# Mutating a nanobody against an Fe-S metabolism associated domain-containing protein

Target, an Fe-S metabolism associated domain-containing protein from Verrucomicrobiota: MSLDEKQQSLIDDLNIIHDPHERLNAVVSRGHVLKLEDAHKVEANLVPGCVSRVWLHGELVERRTRFICDAESPMVKGLAALLCELYSDADPAEAAVVEPRVWEACGFTKMLSPTRLNGLANMRHGIRAMASQFITSNSSH

Starting nanobody, numbered sequentially along the chain: DVQLQASGGGSVQAGGSLRLSCVASQNIINFLRPGWYRQVPGSQRERVALILYGRPYYAGSVEGRFTISRDNAKNSIYLQMNNLKPEDSAVYYCRAYSGRFYWGQGTQVTVSS

Predicted complex (target, then binder):
Amino acid sequence: MSLDEKQQSLIDDLNIIHDPHERLNAVVSRGHVLKLEDAHKVEANLVPGCVSRVWLHGELVERRTRFICDAESPMVKGLAALLCELYSDADPAEAAVVEPRVWEACGFTKMLSPTRLNGLANMRHGIRAMASQFITSNSSH
Amino acid sequence: DVQLQASGGGSVQAGGSLRLSCVASQNIINFLRPGWYRQVPGSQRERVALILYGRPYYAGSVEGRFTISRDNAKNSIYLQMNNLKPEDSAVYYCRAYSGRFYWGQGTQVTVSS
């Protein structure tokens, strides 16, 4: 299944919840059970430009992406976890180029502040950068 | 290889109840977004119920009448359908995700007025 198809399936599943506020609450509520190991809560993993701290760690597992995050804000943590879910277990080449449509398609864009939208864009940039590095590593081996 | 086996369909009068079962050939604790879909011939398959992030969600047309549940010990996903209407007549499919989507074969539900 391509990453575009995975994203569309995630959007379709989230949209079973007809109210966008309830939909956002479902995403945010998931985030509170996620924990990043302390070893990854380091300055090198901080996402720049976020008001509160957001950590992002990426790695390859059997030539597939794995992204893990944490954040001080529960709202940001839930949204970050959704991005990590989307871009994990993917071909790095796809993760580097496929852009997130989920915010607009799920009606979240109008409910998020410009600061939060910028933070999500910075997270996407971090994912893209790591995925690009993974492409080089996959090819070199 | 993962296989999903759906059962429990049948014929019932309007207002009646049915319970659909979907048994997985492997442990489903790692399966994500388990759900039930239905299809009438000539139409697209539509989502009926979904467990998303540990909570059940329903299409508006079945909310309050249908209940999705999961029993990990029995590797099973259920759909309890109450107060059935003729509009609920369809082939029902279960679905789960683990790296890709797995679909059960359909089970026919027929509701007569």
């Amino acid at each position: 299944m391509s990453l575009d198809e995975k994203q569309q399936s995630l959007i379709d599943d989230l949209n079973i919840i007809h109210d966008p506020h309830e939909r956002l609450n479902a995403v945010v509520s998931r985030g509170h059970v996620l924990k990043l190991e302390d070893a990854h809560k380091v300055e090198a993993n901080l996402v720049p430009g976020c008001v509160s701290r957001v950590w992002l760690h990426g790695e390859l597992v059997e030539r597939r992406t794995r992204f893990i995050c944490d954040a001080e804000s529960p709202m940001v943590k839930g949204l970050a976890a959704l991005l990590c879910e989307l871009y994990s277990d993917a071909d790095p080449a796809e993760a580097a180029v496929v852009e997130p449509r989920v915010w607009e398609a799920c009606g979240f864009t109008k409910m998020l502040s410009p600061t939060r939208l910028n933070g999500l864009a910075n997270m996407r940039h971090g994912i893209r950068a790591m995925a690009s590095q993974f492409i080089t590593s996959n090819s070199s081996h | 290889d993962v296989q999903l086996q759906a059962s429990g369909g049948g014929s019932v009068q309007a207002g009646g109840s049915l319970r659909l079962s979907c048994v997985a050939s492997q442990n489903i604790i790692n399966f994500l977004r388990p759900g039930w879909y239905r299809q009438v011939p000539g139409s697209q398959r539509e989502r009926v119920a979904l467990i998303l992030y540990g909570r059940p969600y329903y299409a508006g047309s079945v909310e309050g009448r249908f209940t999705i549940s999961r029993d990990n010990a029995k590797n099973s996903i259920y759909l309890q359908m109450n107060n059935l209407k003729p509009e609920d007549s369809a082939v029902y499919y279960c679905r789960a995700y683990s790296g890709r989507f797995y679909w059960g074969q359909g089970t026919q539900v027929t509701v007569s007025s």

All structures and binding outcomes here are computed predictions, not measurements.

## Trial 1: R33I

In the starting design, which is the first template, CDR1 residue R33 packs against target L10 and D13 and forms a salt bridge with D13. With R33I, predicted binding is much weaker, and the template stays. I33 touches only D13 and the pose shifts: binder R47 loses target D12, and binder Y53 loses its hydrogen bond to target E85. The cost may lie in this wider rearrangement more than in the lost charge itself.

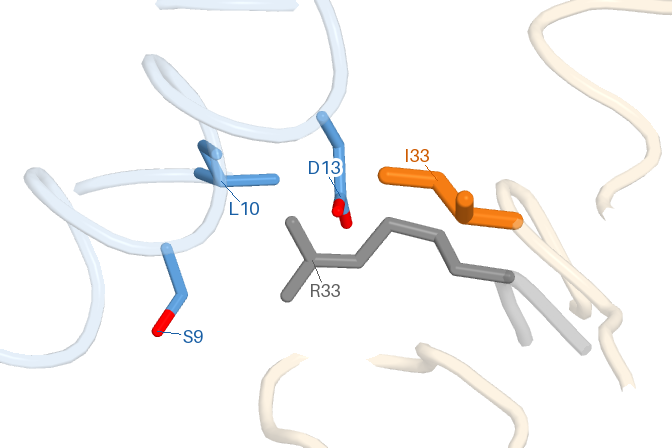
R33I near target S9, L10 and D13, with the old side chain gray, the new one orange and target residues blue. In every panel, a dashed line is a polar contact in that particular model; the description keeps to bonds found in a majority of the models.

## Trial 2: F101R

F101R replaces a CDR3 ring that rests on target M1 and S9. Predicted affinity rises, and this design becomes the template. R101 keeps only M1, while binder L32 gains target R30 and E85, and binder Y37 and R47 each lose a hydrogen bond. A positive charge may suit this acidic surface, but R101 forms no salt bridge, so the contacts do not clearly explain the gain.

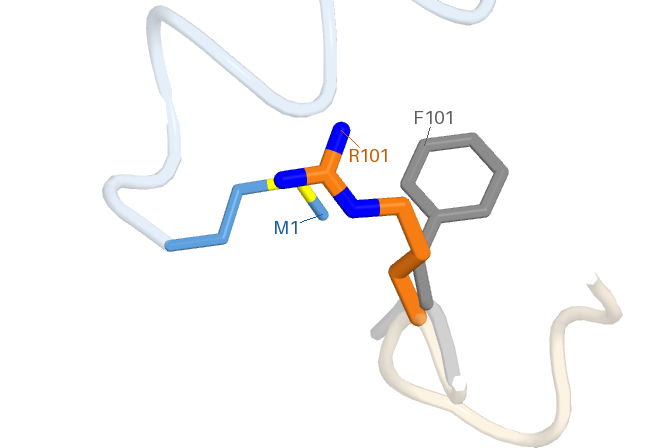
F101R beside target M1, with the old binder laid onto the new pose.

## Trial 3: P34L, Y53L, R101Y

Binder P34 in CDR1 has no consistent target contact, and R101 touches target M1. Y53 in CDR2 lies against target A26, V27 and R30 and hydrogen bonds to E85. Together, P34L, Y53L and R101Y are predicted to destabilize the complex greatly, and they are dropped.

L34 stays off the target, and Y101 adds packing on S9 and a hydrogen bond to D13. L53 touches only S29 and R30. The loss of the tyrosine's broad contact is a plausible cause, though no mutation is isolated.

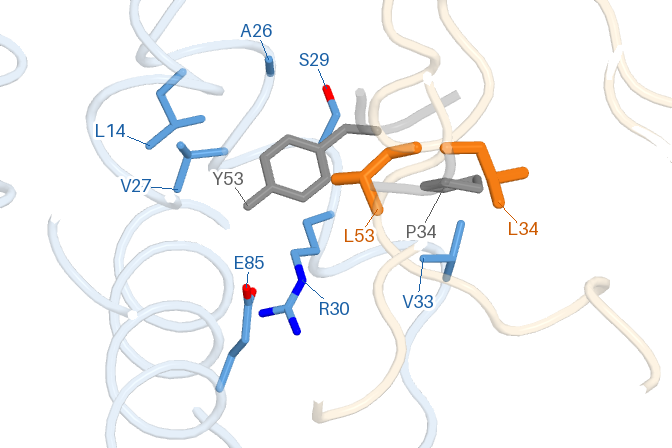
Y53L and P34L with target A26, V27, S29, R30 and E85.

## Trial 4: L50K

L50K puts a charge into CDR2 where leucine packs against target D13. The mutant is predicted to bind more weakly and is not kept. K50 forms a salt bridge with D13 and touches I16, but binder L52 loses target L14, and binder Y53 loses its bond to E85. Binder R33 and R95 already pair with D13 in the starting design, so another cation may not repay the cost of shedding its water.

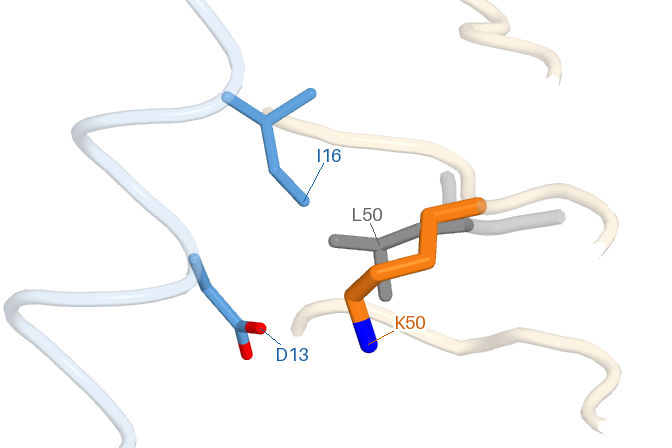
L50K beside target D13 and I16.

## Trial 5: Y57R, R95K, R101T

Y57 in CDR2 covers target I16 and I17. In CDR3, R95 forms a salt bridge with target D13, and R101 touches M1. Predicted affinity falls sharply with Y57R, R95K and R101T, so the template stands.

The pose shifts. R57 keeps I16 and pairs with target E22, but K95 has no lasting contact and T101 only grazes D89. Binder L50 also leaves D13. Weaker anchoring at D13 may be responsible, but the three effects cannot be separated.

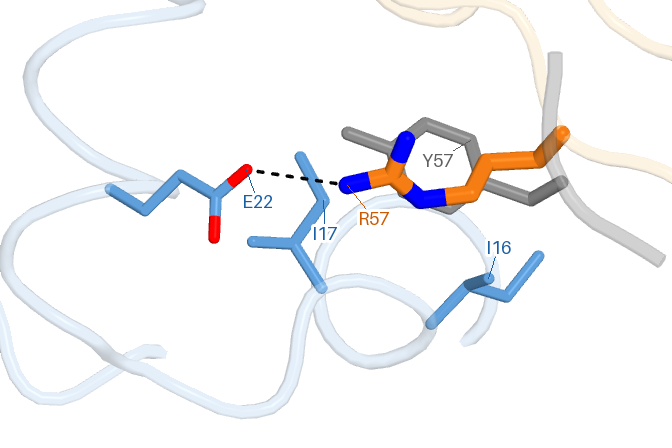
Y57R with target I16, I17 and E22.

## Trial 6: R33K, Y57H, Y97F

In the template, R33 packs on target L10 and D13 and forms salt bridges with D13 and E85. Y57 rests on target I16 and I17, while CDR3 residue Y97 touches M1 and hydrogen bonds to S9. The combination of R33K, Y57H and Y97F is far inferior by the score and is discarded. No reliable pose emerges, so there are no new contacts to interpret. Even chemically similar replacements may add up to a large disturbance.

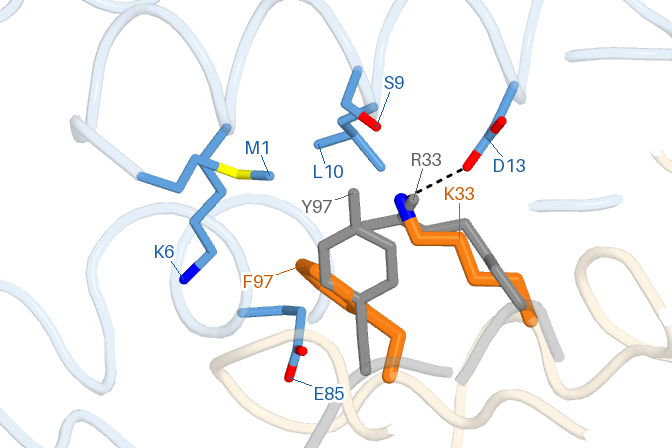
R33K and Y97F with target M1, S9, L10, D13 and E85.

## Trial 7: P34L, Y57G, R101Y

P34L and R101Y return, this time with Y57G. Beforehand, binder P34 is off the target, Y57 covers target I16 and I17, and R101 touches M1. Predicted binding is stronger, and all three mutations enter the template.

L34 still makes no consistent contact, and G57 only brushes the isoleucines. Y101 packs on M1 and S9 and hydrogen bonds to S9. Framework residues also re-engage, Y37 bonding to target D13 and R47 packing on D12 and D13. Removing the ring at 57 may let the binder settle closer. The contrast with trial 3 suggests that keeping Y53, shrinking position 57, or both make the difference.

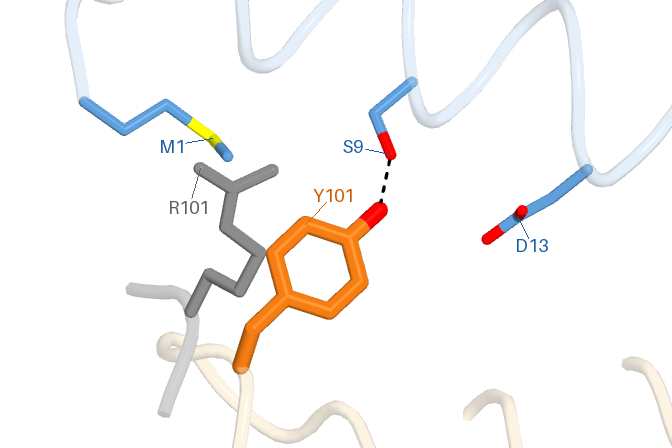
R101Y with target M1, S9 and D13.

## Trial 8: Y97L

Y97 now packs against target E85, and Y97L swaps its ring for a smaller aliphatic group. Predicted affinity is about the same, so the template keeps tyrosine. L97 hardly reaches E85. Binder R100 gains a salt bridge with target D89 as binder R95 loses its own with D13, and these changes may cancel.

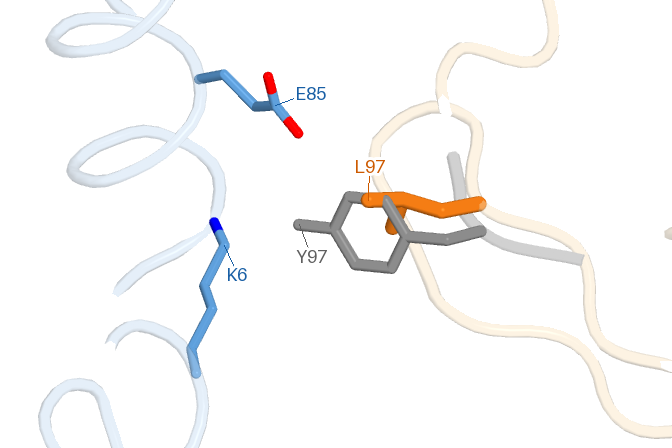
Y97L near target K6 and E85.

## Trial 9: L32I

L32I moves the branch point of a CDR1 side chain that touches target R30 and E85. Predicted binding is essentially unchanged, and L32 stays. I32 keeps E85 and loses R30, while binder E63 gains a hydrogen bond to target H18. The site appears to tolerate either hydrophobic shape.

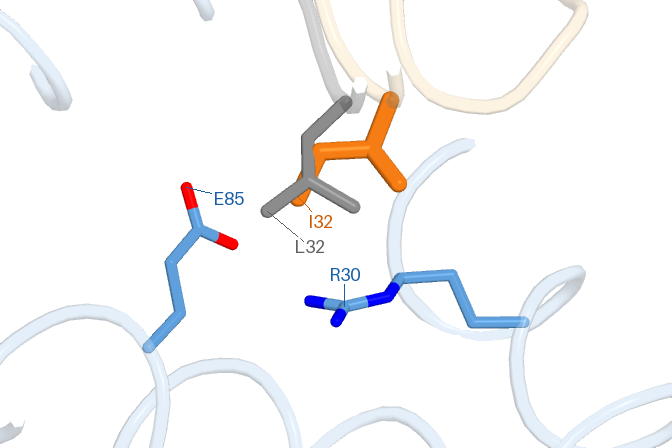
L32I beside target R30 and E85.

## Trial 10: L50Y, Y53L, Y58P

All three mutations fall in CDR2. L50 packs on target D13 and I16, and Y58 makes a backbone hydrogen bond with H18. Y53 spans target A26, V27, R30, L82 and E85, with a hydrogen bond to E85 and a backbone one with S29. With L50Y, Y53L and Y58P, the design is predicted to bind far more weakly and is set aside.

Its pose is too uncertain to read. Crowding at 50, lost packing at 53 and proline's backbone restraint at 58 are all possible causes.

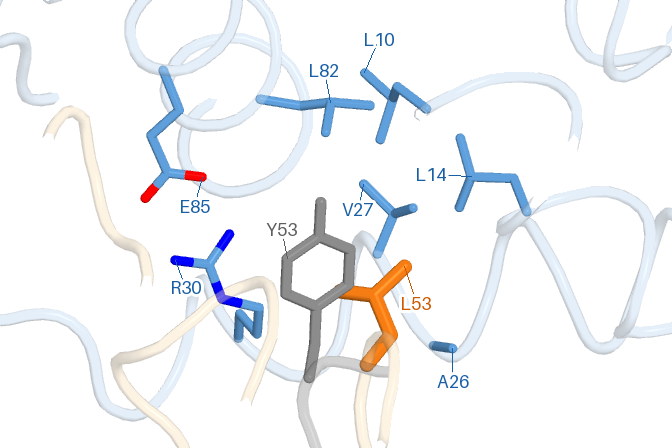
Y53L with target A26, V27, R30, L82 and E85.

## Trial 11: Y53G

Y53G removes the side chain that fills the patch around target A26, V27, R30, L82 and E85. This is predicted to destabilize the complex, so Y53 remains. G53 only skims A26, S29 and R30. Binder R33 loses target L10 and sits near target R30, another positive charge. The tyrosine probably provides both packing and support for the neighbouring loop's position.

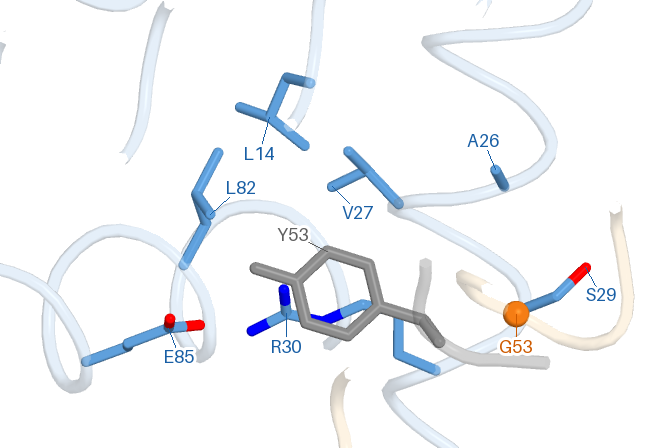
Y53G with target A26, V27, S29, R30, L82 and E85.

## Trial 12: R33S, L50D, A59G

Binder R33 packs on target L10 and D13 and pairs with D13 and E85. L50 touches D13 and I16, and A59 in CDR2 lightly contacts I16 and H18. Predicted affinity falls steeply with R33S, L50D and A59G, and none is kept. The complex has no dependable pose. An aspartate at 50 would probably repel target D13, although its effect is not isolated.

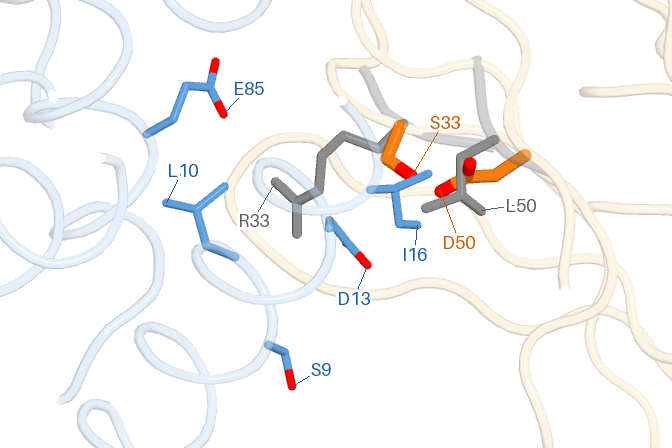
R33S and L50D with target L10, D13, I16 and E85.

## Trial 13: L52K, R55Y, G99Y

In CDR2, L52 packs on target D13, L14 and I17, and R55 lies against N25 and A26. G99 in CDR3 just reaches target D89. After L52K, R55Y and G99Y, predicted binding is much weaker, leaving the template in place. The binder cannot be placed with confidence. A lysine against the hydrophobic L14 and I17 may be costly, but either new tyrosine could also contribute.

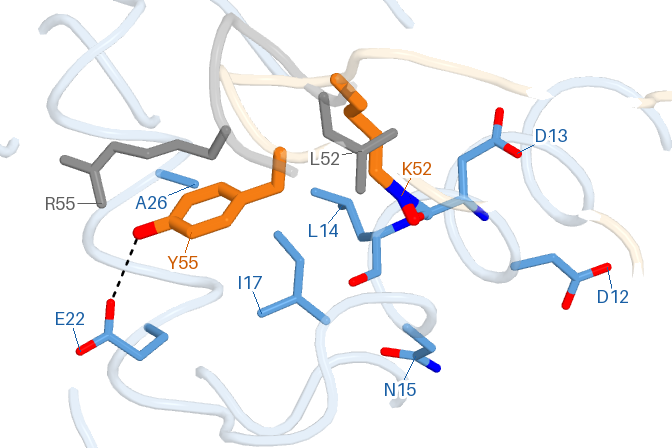
L52K and R55Y with target D13, L14, I17, E22 and A26.

## Trial 14: Y58L

Y58L changes a residue whose link to the target is a backbone hydrogen bond with H18. The mutant is about level by the score and is not adopted. L58 makes only glancing contact with target I16 and H18, suggesting that neither side chain contributes much.

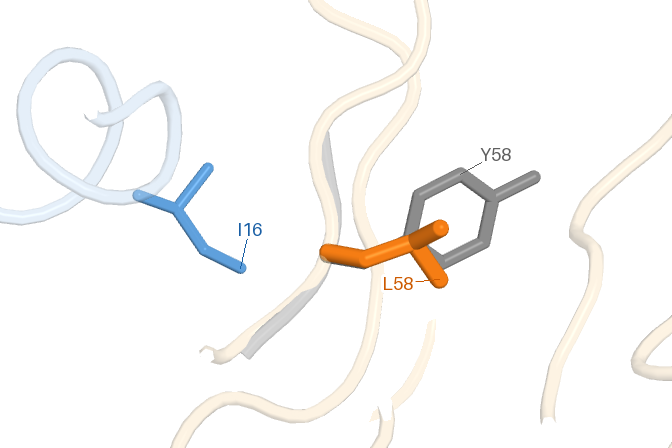
Y58L near target I16.

## Trial 15: R33V

R33V puts a small, branched side chain where arginine packs on target L10 and D13 and forms salt bridges with D13 and E85. It is predicted to stabilize the complex and joins the template.

Binder V33 touches only D13. Nearby, binder N30 gains a backbone hydrogen bond with target R30 and packs on the target's own V33, while binder Y53 moves off V27 and packs on S29. A compact residue may let CDR1 approach the target helix, evidently without needing the salt bridges. Isoleucine fares differently in trial 1, but the template has since changed, so size and context cannot be told apart.

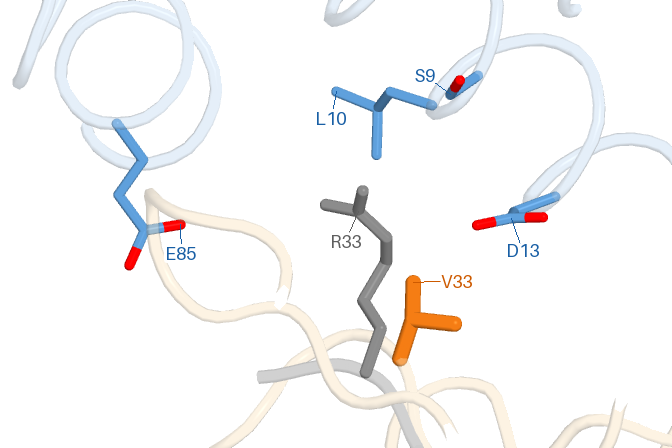
R33V with target S9, L10, D13 and E85.

## Trial 16: G57F

G57F restores a ring where glycine lightly touches target I16 and I17. Predicted affinity falls a long way, and glycine stays. F57 packs on both isoleucines, but binder Y37 loses its hydrogen bond to target D13, and R47 loses its packing and salt bridge with D12. Bulk here seems to lever the framework away from these acids, consistent with trial 7.

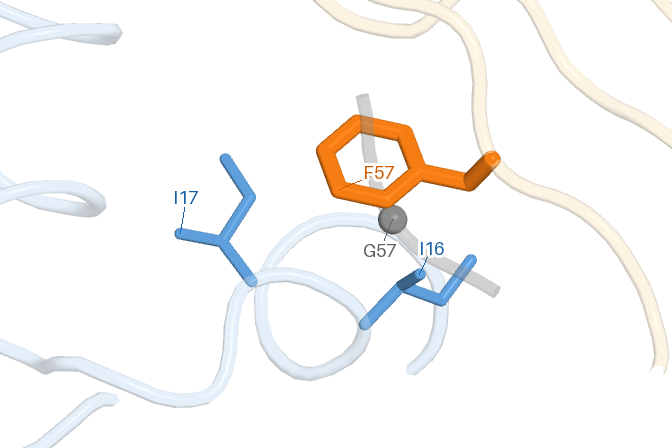
G57F beside target I16 and I17.

## Trial 17: Y53F

Y53F removes the hydroxyl from a ring that now rests on target S29 and R30. The mutant is predicted to bind more weakly and is dropped. F53 packs on target L14, A26, V27, R30 and L82, so the contacts do not explain the decline. The hydroxyl may suit the polar edge of this patch.

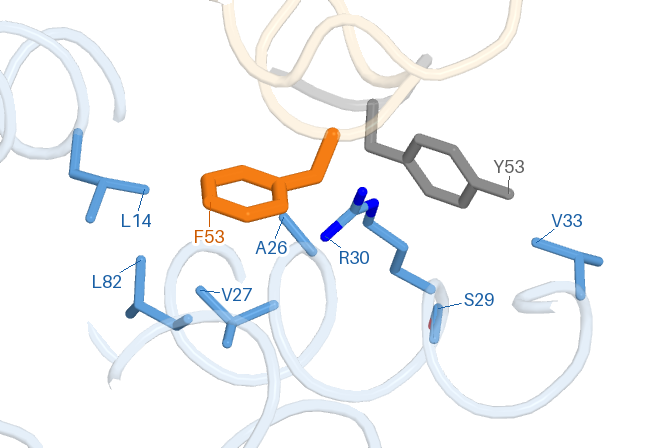
Y53F with target L14, A26, V27, S29, R30 and L82.

## Trial 18: G57A, Y58V, G99K

Binder G57 brushes target I16 and I17, Y58 brushes I16, and G99 makes a backbone hydrogen bond with K6. Together, G57A, Y58V and G99K are inferior by the score, and the template holds.

A57 and V58 keep the same faint contacts. K99 retains the K6 bond, adds a backbone bond with E85 and packs on S88. However, binder N30 leaves target V33, and Y53 leaves S29. Undoing these gains from trial 15 may be the cost, though no single mutation can be blamed.

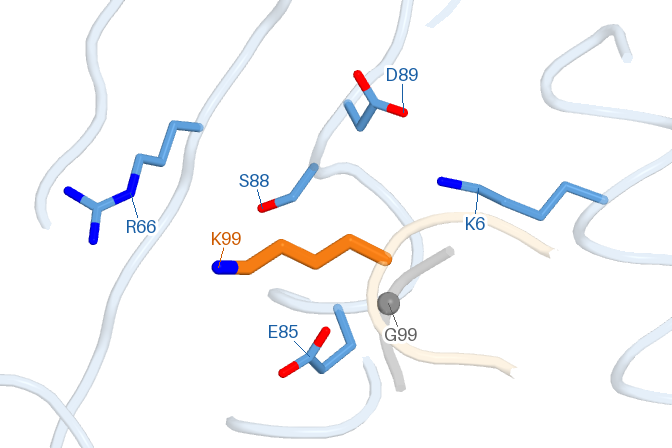
G99K with target K6, E85, S88 and D89.

## The best design and what the target wants

The best design comes from trial 15: DVQLQASGGGSVQAGGSLRLSCVASQNIINFLVLGWYRQVPGSQRERVALILYGRPGYAGSVEGRFTISRDNAKNSIYLQMNNLKPEDSAVYYCRAYSGRYYWGQGTQVTVSS

It differs from the start by R33V, P34L, Y57G and F101Y. Its predicted binding is much stronger, and its interface is modelled with confidence.

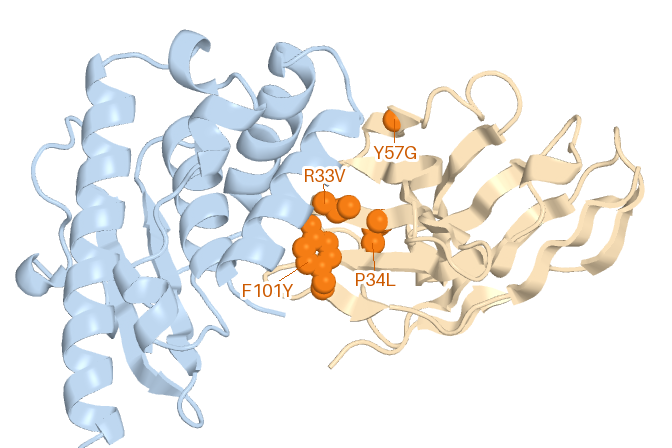
The final complex, with the target pale blue, the binder pale orange and side chains that differ from the start as orange spheres.

The predictions favor a binder centred on target D13. Binder Y37 and Y101 hydrogen bond to it, and R47 and R95 form salt bridges with it, R47 also pairing with D12. Leucines at 50 and 52 cover the adjacent target L14, I16 and I17. On one side, Y53 and CDR1 residues N30 and L32 meet the target helix around R30. On the other, Y101 lies along target M1, K6 and S9, and R100 pairs with D89.

Tyrosine is preferred at 53, glycine at 57 and, in this context, valine at 33. Positions 32, 58 and 97 tolerate the aliphatic replacements tried, while L34 has no demonstrated role of its own. The predictions argue against charge at 50, a ring at 57, and stripping Y53 of its side chain or hydroxyl. A new salt bridge or extra packing is not enough if it displaces contacts elsewhere.